The target, a cupin type-2 domain-containing protein from Actinomycetes: MVVRPGEGRTFAYAGQPMRVLAETQGFAVVEMTVPPRFAGPVPHRHHGFDEGIHVLSGTLLLTYGTDDPVEATAGAFCLTPRGVRHTFANPTDEPAQVLGLWSPGPAGLAFMADVGALIPPGGAPDPAEVAAVYAAHDSDLLP

The starting design, a 64-residue minibinder: MMTKEEAEKVLEAVKELEKETGDPQVGYLRIALPILIALGDYEEVKRRIKRFEPDNPELQELVK

Modelled complex:
């Protein structure tokens, strides 16, 4: 099976379409543009799935645990094993193109779809609803 | 150390900035701030303002 450019179902996250390239029990892959000056999610961790971000172009800033942020540019792979506190951002004035990966696939996609649904166009999500989604997906918000 | 009241002033200033400018990049900053305030992570609020609005004197004064 080949998924060609522009093919695949989409769902929204922070106003950006996430395009599903692969969806299996073992893993999922989505394509996403991380906008310029994207501040990113609150630091958090997931216990139900591993996460990866492969940078195709542009720059991401990754924070793991309490370490200093690490810059990731084109070709880099950002691995976040389950249980690891993390966040990401794009502090640059250029967009970043990335592949997001999760294993198991259904666990990661369900989380991303649910949290994406909480971020309305032009509005801020309700903190209580965000906390409920994280709890439902075996995940912690870690400031 | 930033207080909850100071962090809430930052959030209101960011909302006004987004409203005045229509800048979606300010919108991305605003999304996490209510959550950070609810979690009590005011230092992360400050850090994000310094990183993502470094040239805004009003916001920089609020996080000074």
């Amino acid at each position: 099976m080949v998924v060609r450019p522009g093919e695949g179902r989409t769902f929204a996250y922070a106003g950006q379409p996430m395009r599903v390239l692969a969806e299996t029990q073992g893993f999922a892959v989505v394509e996403m543009t991380v906008p310029p000056r994207f501040a990113g999610p609150v630091p958090h961790r997931h216990h139900g799935f591993d996460e990866g971000i492969h940078v195709l172009s542009g720059t991401l800033l990754l924070t793991y645990g309490t370490d200093d942020p690490v810059e990731a540019t084109a070709g880099a792979f950002c691995l976040t094993p389950r249980g690891v506190r993390h966040t990401f951002a794009n502090p640059t004035d250029e967009p970043a193109q990335v592949l997001g990966l999760w294993s198991p696939g259904p666990a990661g996609l369900a989380f991303m779809a649910d949290v994406g649904a909480l971020i309305p166009p032009g509005g801020a999500p309700d903190p209580a609803e965000v906390a409920a989604v994280y709890a439902a997906h075996d995940s912690d918000l870690l400031p | 150390m930033m207080t909850k009241e100071e962090a809430e002033k930052v959030l209101e200033a960011v909302k006004e900035l987004e409203k005045e400018t229509g800048d979606p990049q300010v919108g991305y900053l605003r999304i996490a701030l209510p959550i950070l305030i609810a979690l009590g992570d005011y230092e992360e609020v400050k850090r994000r303002i310094k990183r993502f609005e470094p040239d805004n004197p009003e916001l920089q004064e609020l996080v000074k």

The site consisted largely of proline-rich target loops, around Pro35 to Pro43, Ile119 to Pro127 and Leu141 to Pro143. The binder faced them with its second and third helices. All structures and changes in binding described here came from computation, and none was confirmed by measurement.

Trial 1, R30E+R48Q, was predicted to be strongly deleterious. The binder's Arg30, in helix 2, had hydrogen-bonded to the backbone of target Gly123, and its Arg48, in helix 3, to the backbone of target Ala39, Gly40 and Pro41. The variant could not be placed reliably. Glutamate cannot donate such bonds and glutamine has less reach, so either may have cost an anchor.

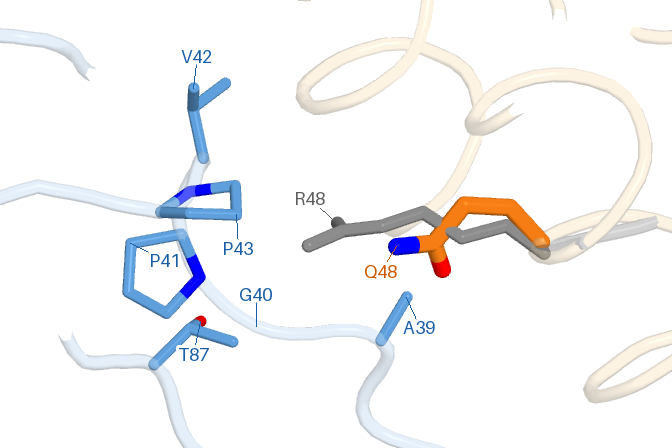
R48Q overlaid on the earlier pose near target Ala39, Gly40 and Pro41, with the old side chain gray, the new one orange and target residues blue. The close-ups each come from a single predicted structure, whose polar contacts are dashed; the text counts only contacts that most of the models share.

In trial 2, Q25N+I35F+R51N came out far behind in the prediction, with no dependable binding mode. Binder Gln25 had rested against target Pro36 and Arg37, binder Ile35 against target Val42 and Val130, and binder Arg51 against target Leu61 and Pro91. The asparagines may have been too short, or the phenylalanine too bulky.

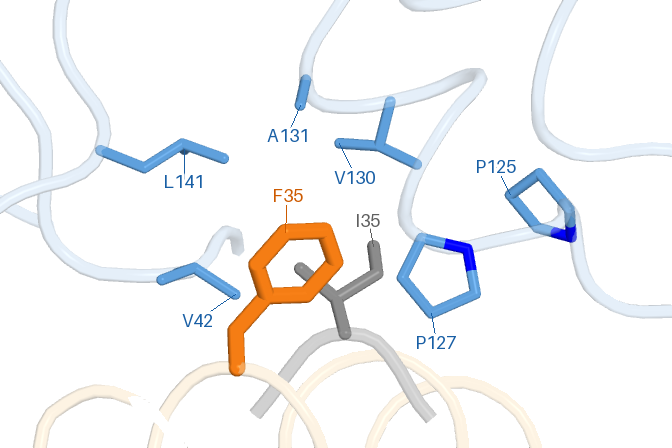
I35F with target Val42, Pro127 and Val130.

Trial 3, Y28N+R30P, was less likely to bind, by the model. In helix 2, binder Tyr28 had hydrogen-bonded to target Gln16 and lain against target Pro35 and Phe38; asparagine kept only the Phe38 contact. Proline at binder position 30 lost the bond to target Gly123 and may also have strained the helix.

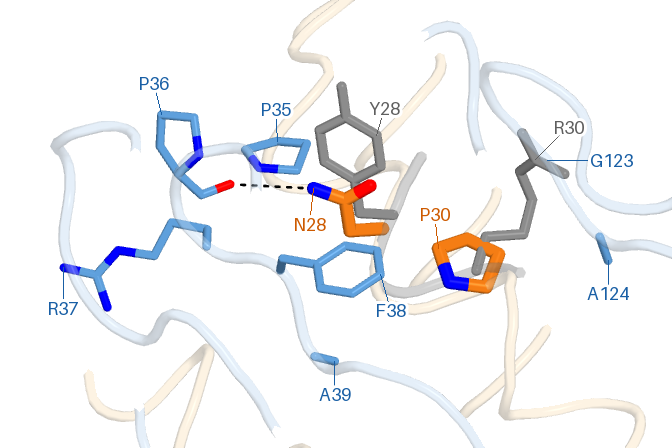
Y28N+R30P with target Pro35, Phe38 and Gly123.

For trial 4, L36Y+D41L+R48W, the prediction was a large loss, and the complex was left uncertain. Binder Leu36 had touched target Val42, and Asp41, in a binder loop, target Pro143. Tryptophan probably could not reproduce the backbone bonds of binder Arg48, though crowding by the new tyrosine was also possible.

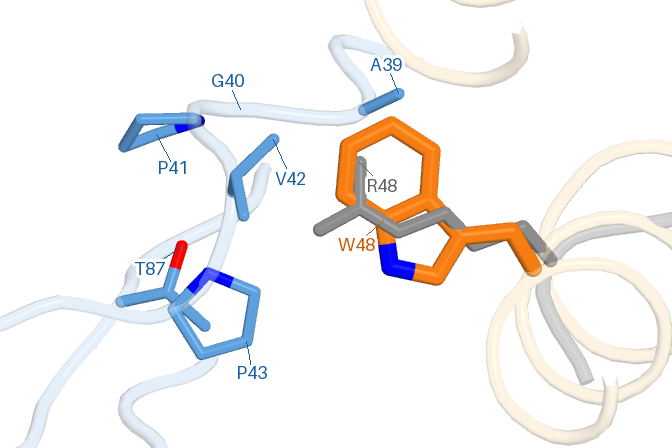
R48W with target Ala39, Gly40 and Pro41.

Trial 5 introduced A38I+L39F+F52K and fell well behind in the prediction, yielding no trustworthy pose. Binder Ala38 had met target Pro127, and binder Leu39 target Leu141 and Pro143. Binder Phe52, in helix 3, had covered target Arg37, Phe38, Ala39 and Pro91. A lysine there would bring positive charge near that arginine, a plausible penalty.

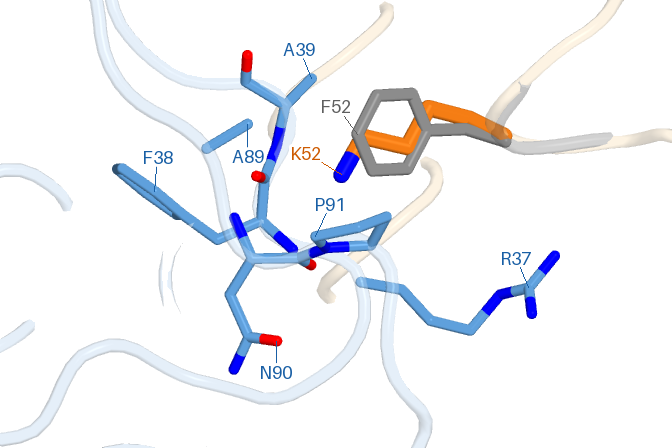
F52K overlaid on the earlier pose near target Arg37, Phe38 and Pro91.

Y28T+I35W, in trial 6, was much less likely to bind, by the model, and its placement was unreliable. Threonine removed the ring that had lain against target Pro35 and Phe38. Tryptophan, like phenylalanine before it, may have been too large for the space by target Val42 and Val130.

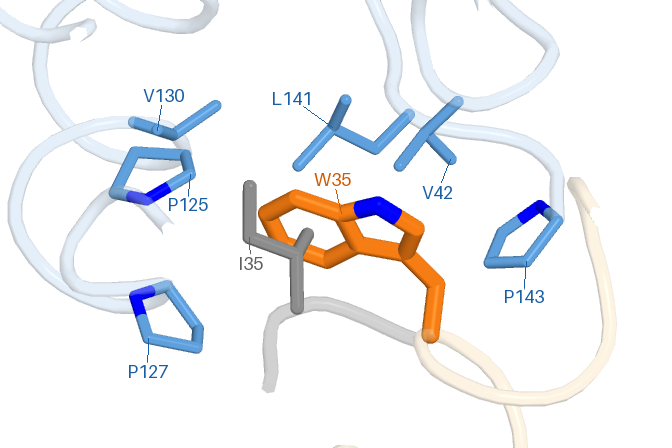
I35W with target Val42, Pro125 and Val130.

Trial 7, Y28F+R30K+I31V, was predicted to be deleterious. Each substitution was conservative, yet each took something from the binder: the hydroxyl of Tyr28, the guanidinium of Arg30, and a methyl group from Ile31, which had touched target Ile119 and Pro125. With no reliable pose, their effects could not be separated.

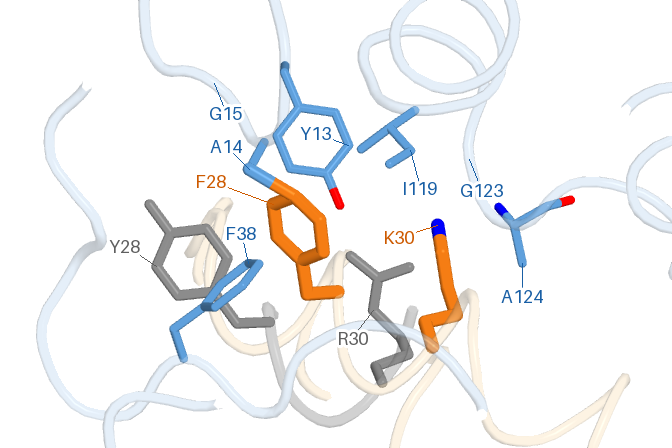
Y28F+R30K with target Phe38, Ile119 and Gly123.

Trial 8, P34A+I35T+R51M, was predicted to be beneficial and became the current lead. Binder Ala34 only grazed target Pro127, where proline had sat firmly, but alanine generally suits a helix better. Binder Thr35 kept target Val42 and gave up Val130, while binder Met51 retained target Leu61 and Pro91 without bringing a charge to those nonpolar residues.

Contacts also shifted elsewhere. Binder Tyr28 reached target Ile119 and binder Ile31 reached target Pro120, while binder Gln25 left target Pro36 and binder Arg30 left target Gly123. The Arg30 hydrogen bond therefore appeared dispensable.

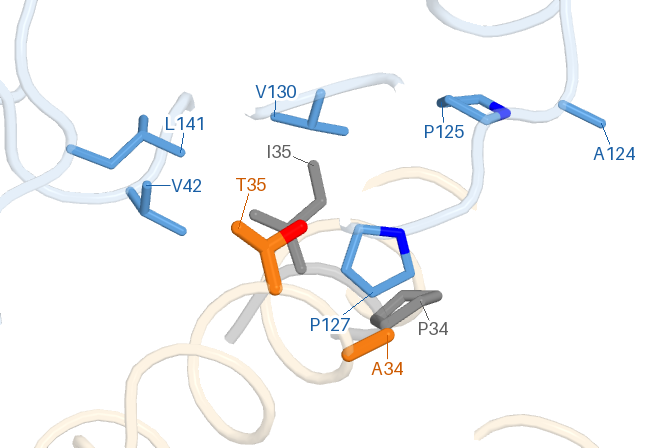
I35T+P34A with target Val42, Pro127 and Val130.

In trial 9, I31W+A32Q+R48Y came out far behind the current lead in the prediction. Binder Trp31 traded target Pro120 for Ile119, Ala124 and Val130, and binder Gln32 added a hydrogen bond to the backbone of target Val42. Binder Tyr48 bonded to the backbone of target Pro41, but lost arginine's bonds to Ala39 and Gly40. The added contacts apparently did not make up for what was lost.

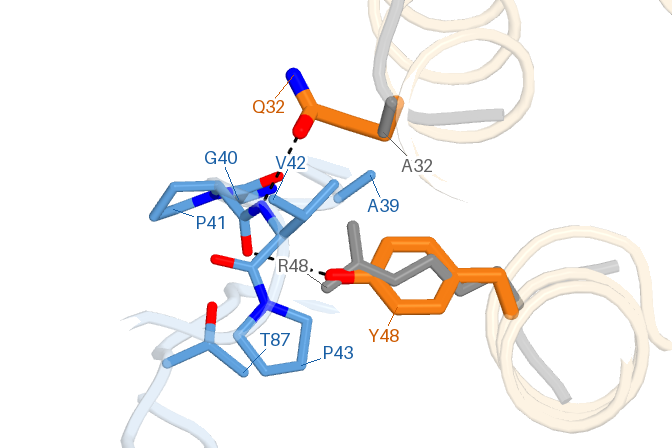
R48Y+A32Q with target Ala39, Gly40, Pro41 and Val42.

Trial 10, Y28Q+L36M+M51A, was predicted to be highly deleterious and gave no settled complex. In the current lead, binder Tyr28 hydrogen-bonded to the backbone of target Ala14 and Pro120 and lay against target Phe38 and Ile119. Glutamine offered less nonpolar surface there, and alanine at binder position 51 was probably too short to reach target Leu61 and Pro91.

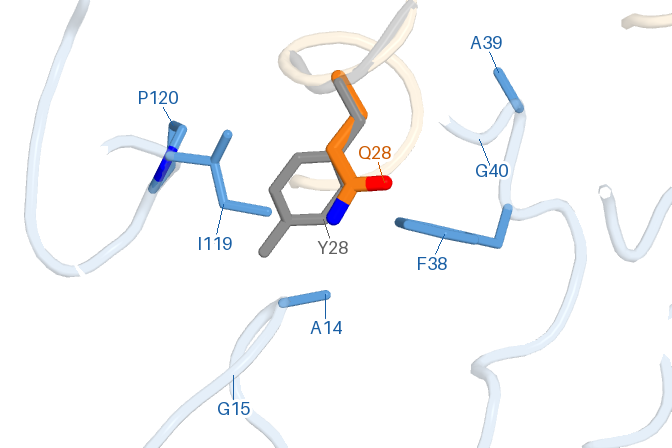
Y28Q overlaid on the earlier pose near target Ala14, Phe38 and Pro120.

T35S+R48Y+E53A made trial 11 far less likely to bind, by the model. Binder Ser35 still touched target Val42, and binder Ala53 lost only a glancing contact with target Arg37. Binder Tyr48 lay against target Ala39 without any of arginine's backbone bonds, the likeliest cause. In addition, binder Ile31 and Leu36 lost contact with target Pro120 and Val42, and binder Asp55 approached the like-charged target Asp93.

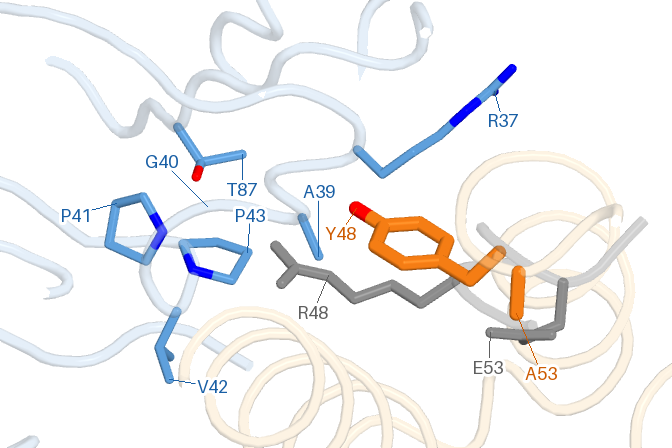
R48Y+E53A with target Arg37, Ala39, Gly40 and Pro41.

Trial 12, Y28F+L36M, trailed by a wide margin in the prediction and could not be positioned with confidence. Phenylalanine kept the ring but lacked the hydroxyl for bonding to the target backbone. Methionine replaced the branched leucine beside target Val42 with a more flexible chain. Either could have been responsible.

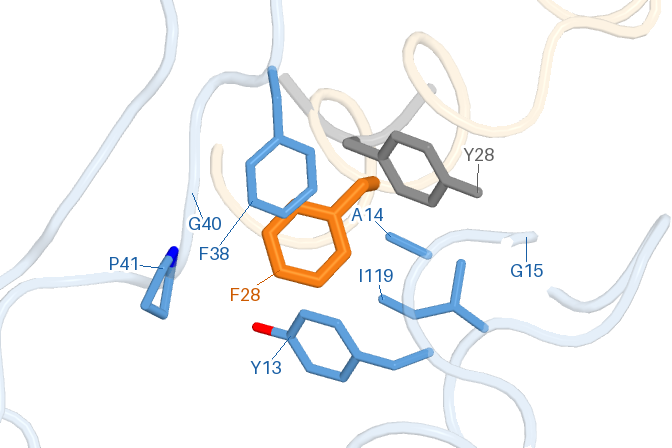
Y28F with target Ala14, Phe38 and Ile119.

The substitutions of trial 13, T35I+D41F+E44L, were predicted to be strongly deleterious, with no credible pose. Isoleucine had been accommodated at binder position 35 in the starting design, which cast more suspicion on the other changes. These replaced acidic binder residues near target Pro143 and Pro43 with hydrophobic ones.

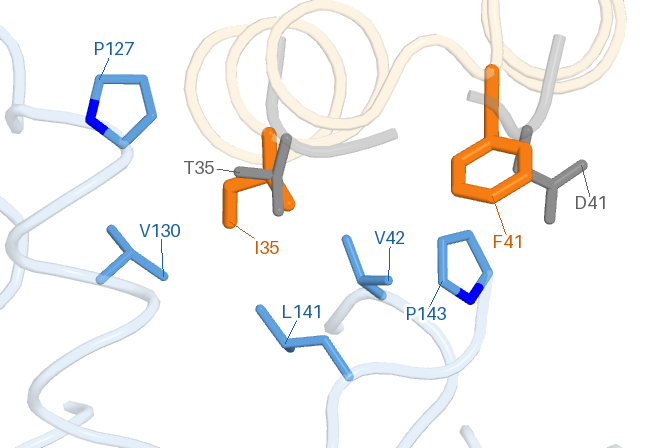
T35I+D41F with target Val42, Val130 and Pro143.

Trial 14, V10A+D41N+F52I, came out ahead in the prediction and became the current lead. Binder position 10, in helix 1, made no lasting target contact before or after. Binder Asn41 settled against target Pro143, which aspartate had only brushed. Binder Ile52 kept target Arg37 and Ala39 but released Phe38, Ala89 and Pro91. Meanwhile, binder Arg48 gained a hydrogen bond to target Thr87 and binder Met51 reached target Ala89, so the smaller residue at 52 may have let helix 3 seat better.

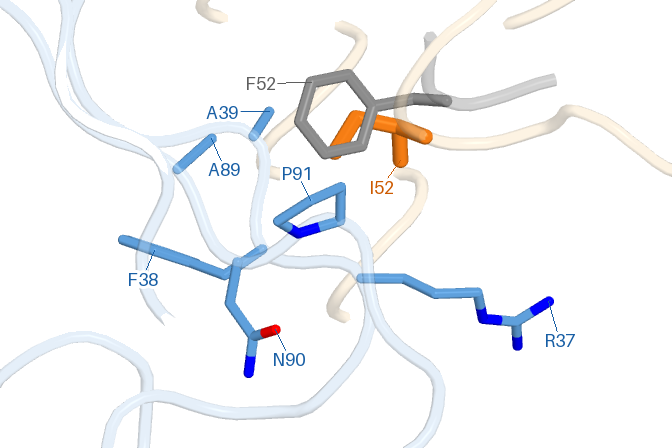
F52I with target Arg37, Phe38, Ala39 and Pro91.

With Y28V+E53L, trial 15 was more likely to bind, by the model, and became the current lead. Binder Val28 stayed against target Phe38 and Pro120 while giving up tyrosine's hydrogen bonds and its contact with target Ala14. Binder position 53, in a loop, had no persistent target contact in either form. The contacts did not explain the gain, but they suggested that a compact nonpolar residue could suffice at 28.

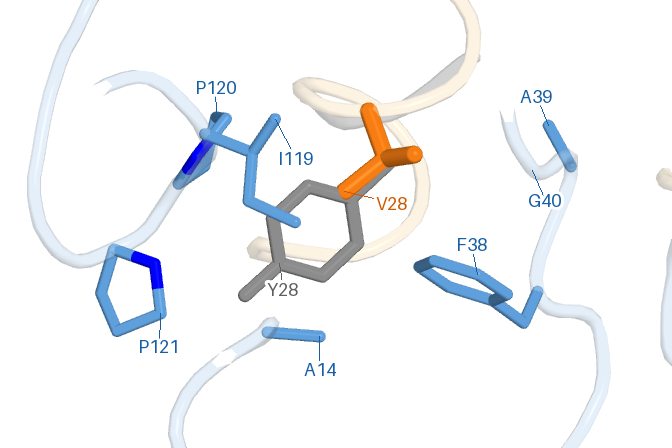
Y28V with target Ala14, Phe38 and Pro120.

Trial 16, A38V+L39A, was predicted to be neutral and was not carried forward. Binder Val38 touched target Pro127 as alanine had. Binder Ala39 lost target Leu141 and only skimmed Leu142, and binder Asp55 drew near target Asp93. This end of helix 2 seemed tolerant of these changes, unless opposing effects cancelled.

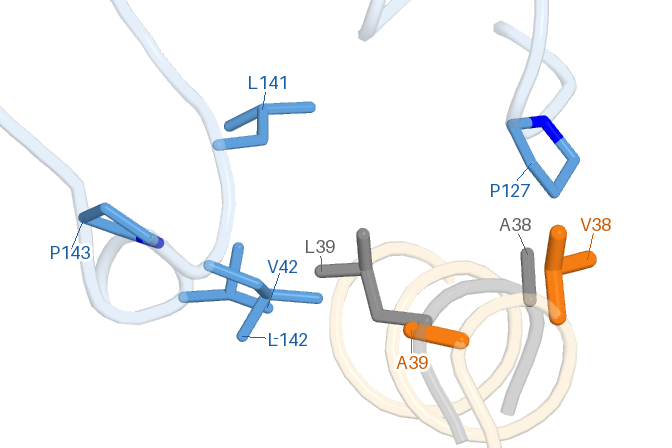
L39A+A38V with target Pro127, Leu141 and Leu142.

The best design was that of trial 15, carrying V10A+Y28V+P34A+I35T+D41N+R51M+F52I+E53L. It came out far ahead of the start in the prediction, with a confidently modelled interface.

Its sequence: MMTKEEAEKALEAVKELEKETGDPQVGVLRIALATLIALGNYEEVKRRIKMILPDNPELQELVK

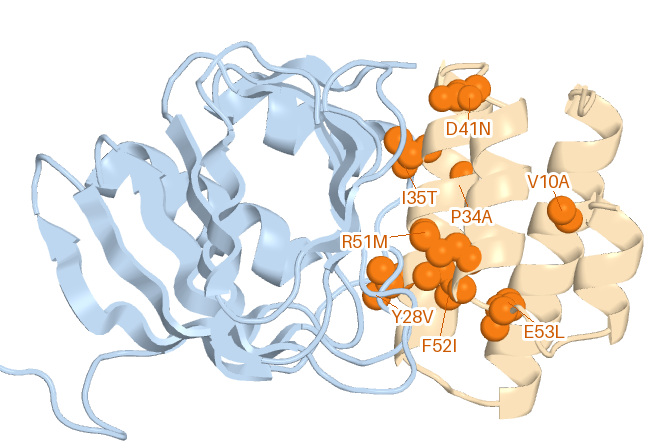
The final complex, with the target pale blue, the binder pale orange and the side chains that differ from the start as orange spheres.

The predictions favored a binder with a polar anchor amid modestly sized, mostly nonpolar side chains, although substitutions always came in groups and no single one was isolated. The anchor was Arg48, bonding to the backbone of target Ala39 and Pro41 and to target Thr87; every variant that replaced it fell far behind.

Along binder helix 2, the model favored Val28 against target Phe38 and Pro120, Ile31 against target Pro120 and Pro125, Thr35 and Leu36 against target Val42, and small residues at 34 and 38 against target Pro127. In the binder loop it favored a neutral, polar Asn41 beside target Pro143. In helix 3 it favored Met51 over target Ala89 and Pro91, and Ile52 over target Arg37 and Ala39.

The features to avoid, judging from the designs predicted to be worse, were aromatic side chains at binder positions 31, 35 and 36, methionine at 36, large hydrophobic residues at 41, short ones at 51 and lysine at 52. At position 28, asparagine, glutamine, threonine and phenylalanine all appeared only in designs that fell behind in the prediction.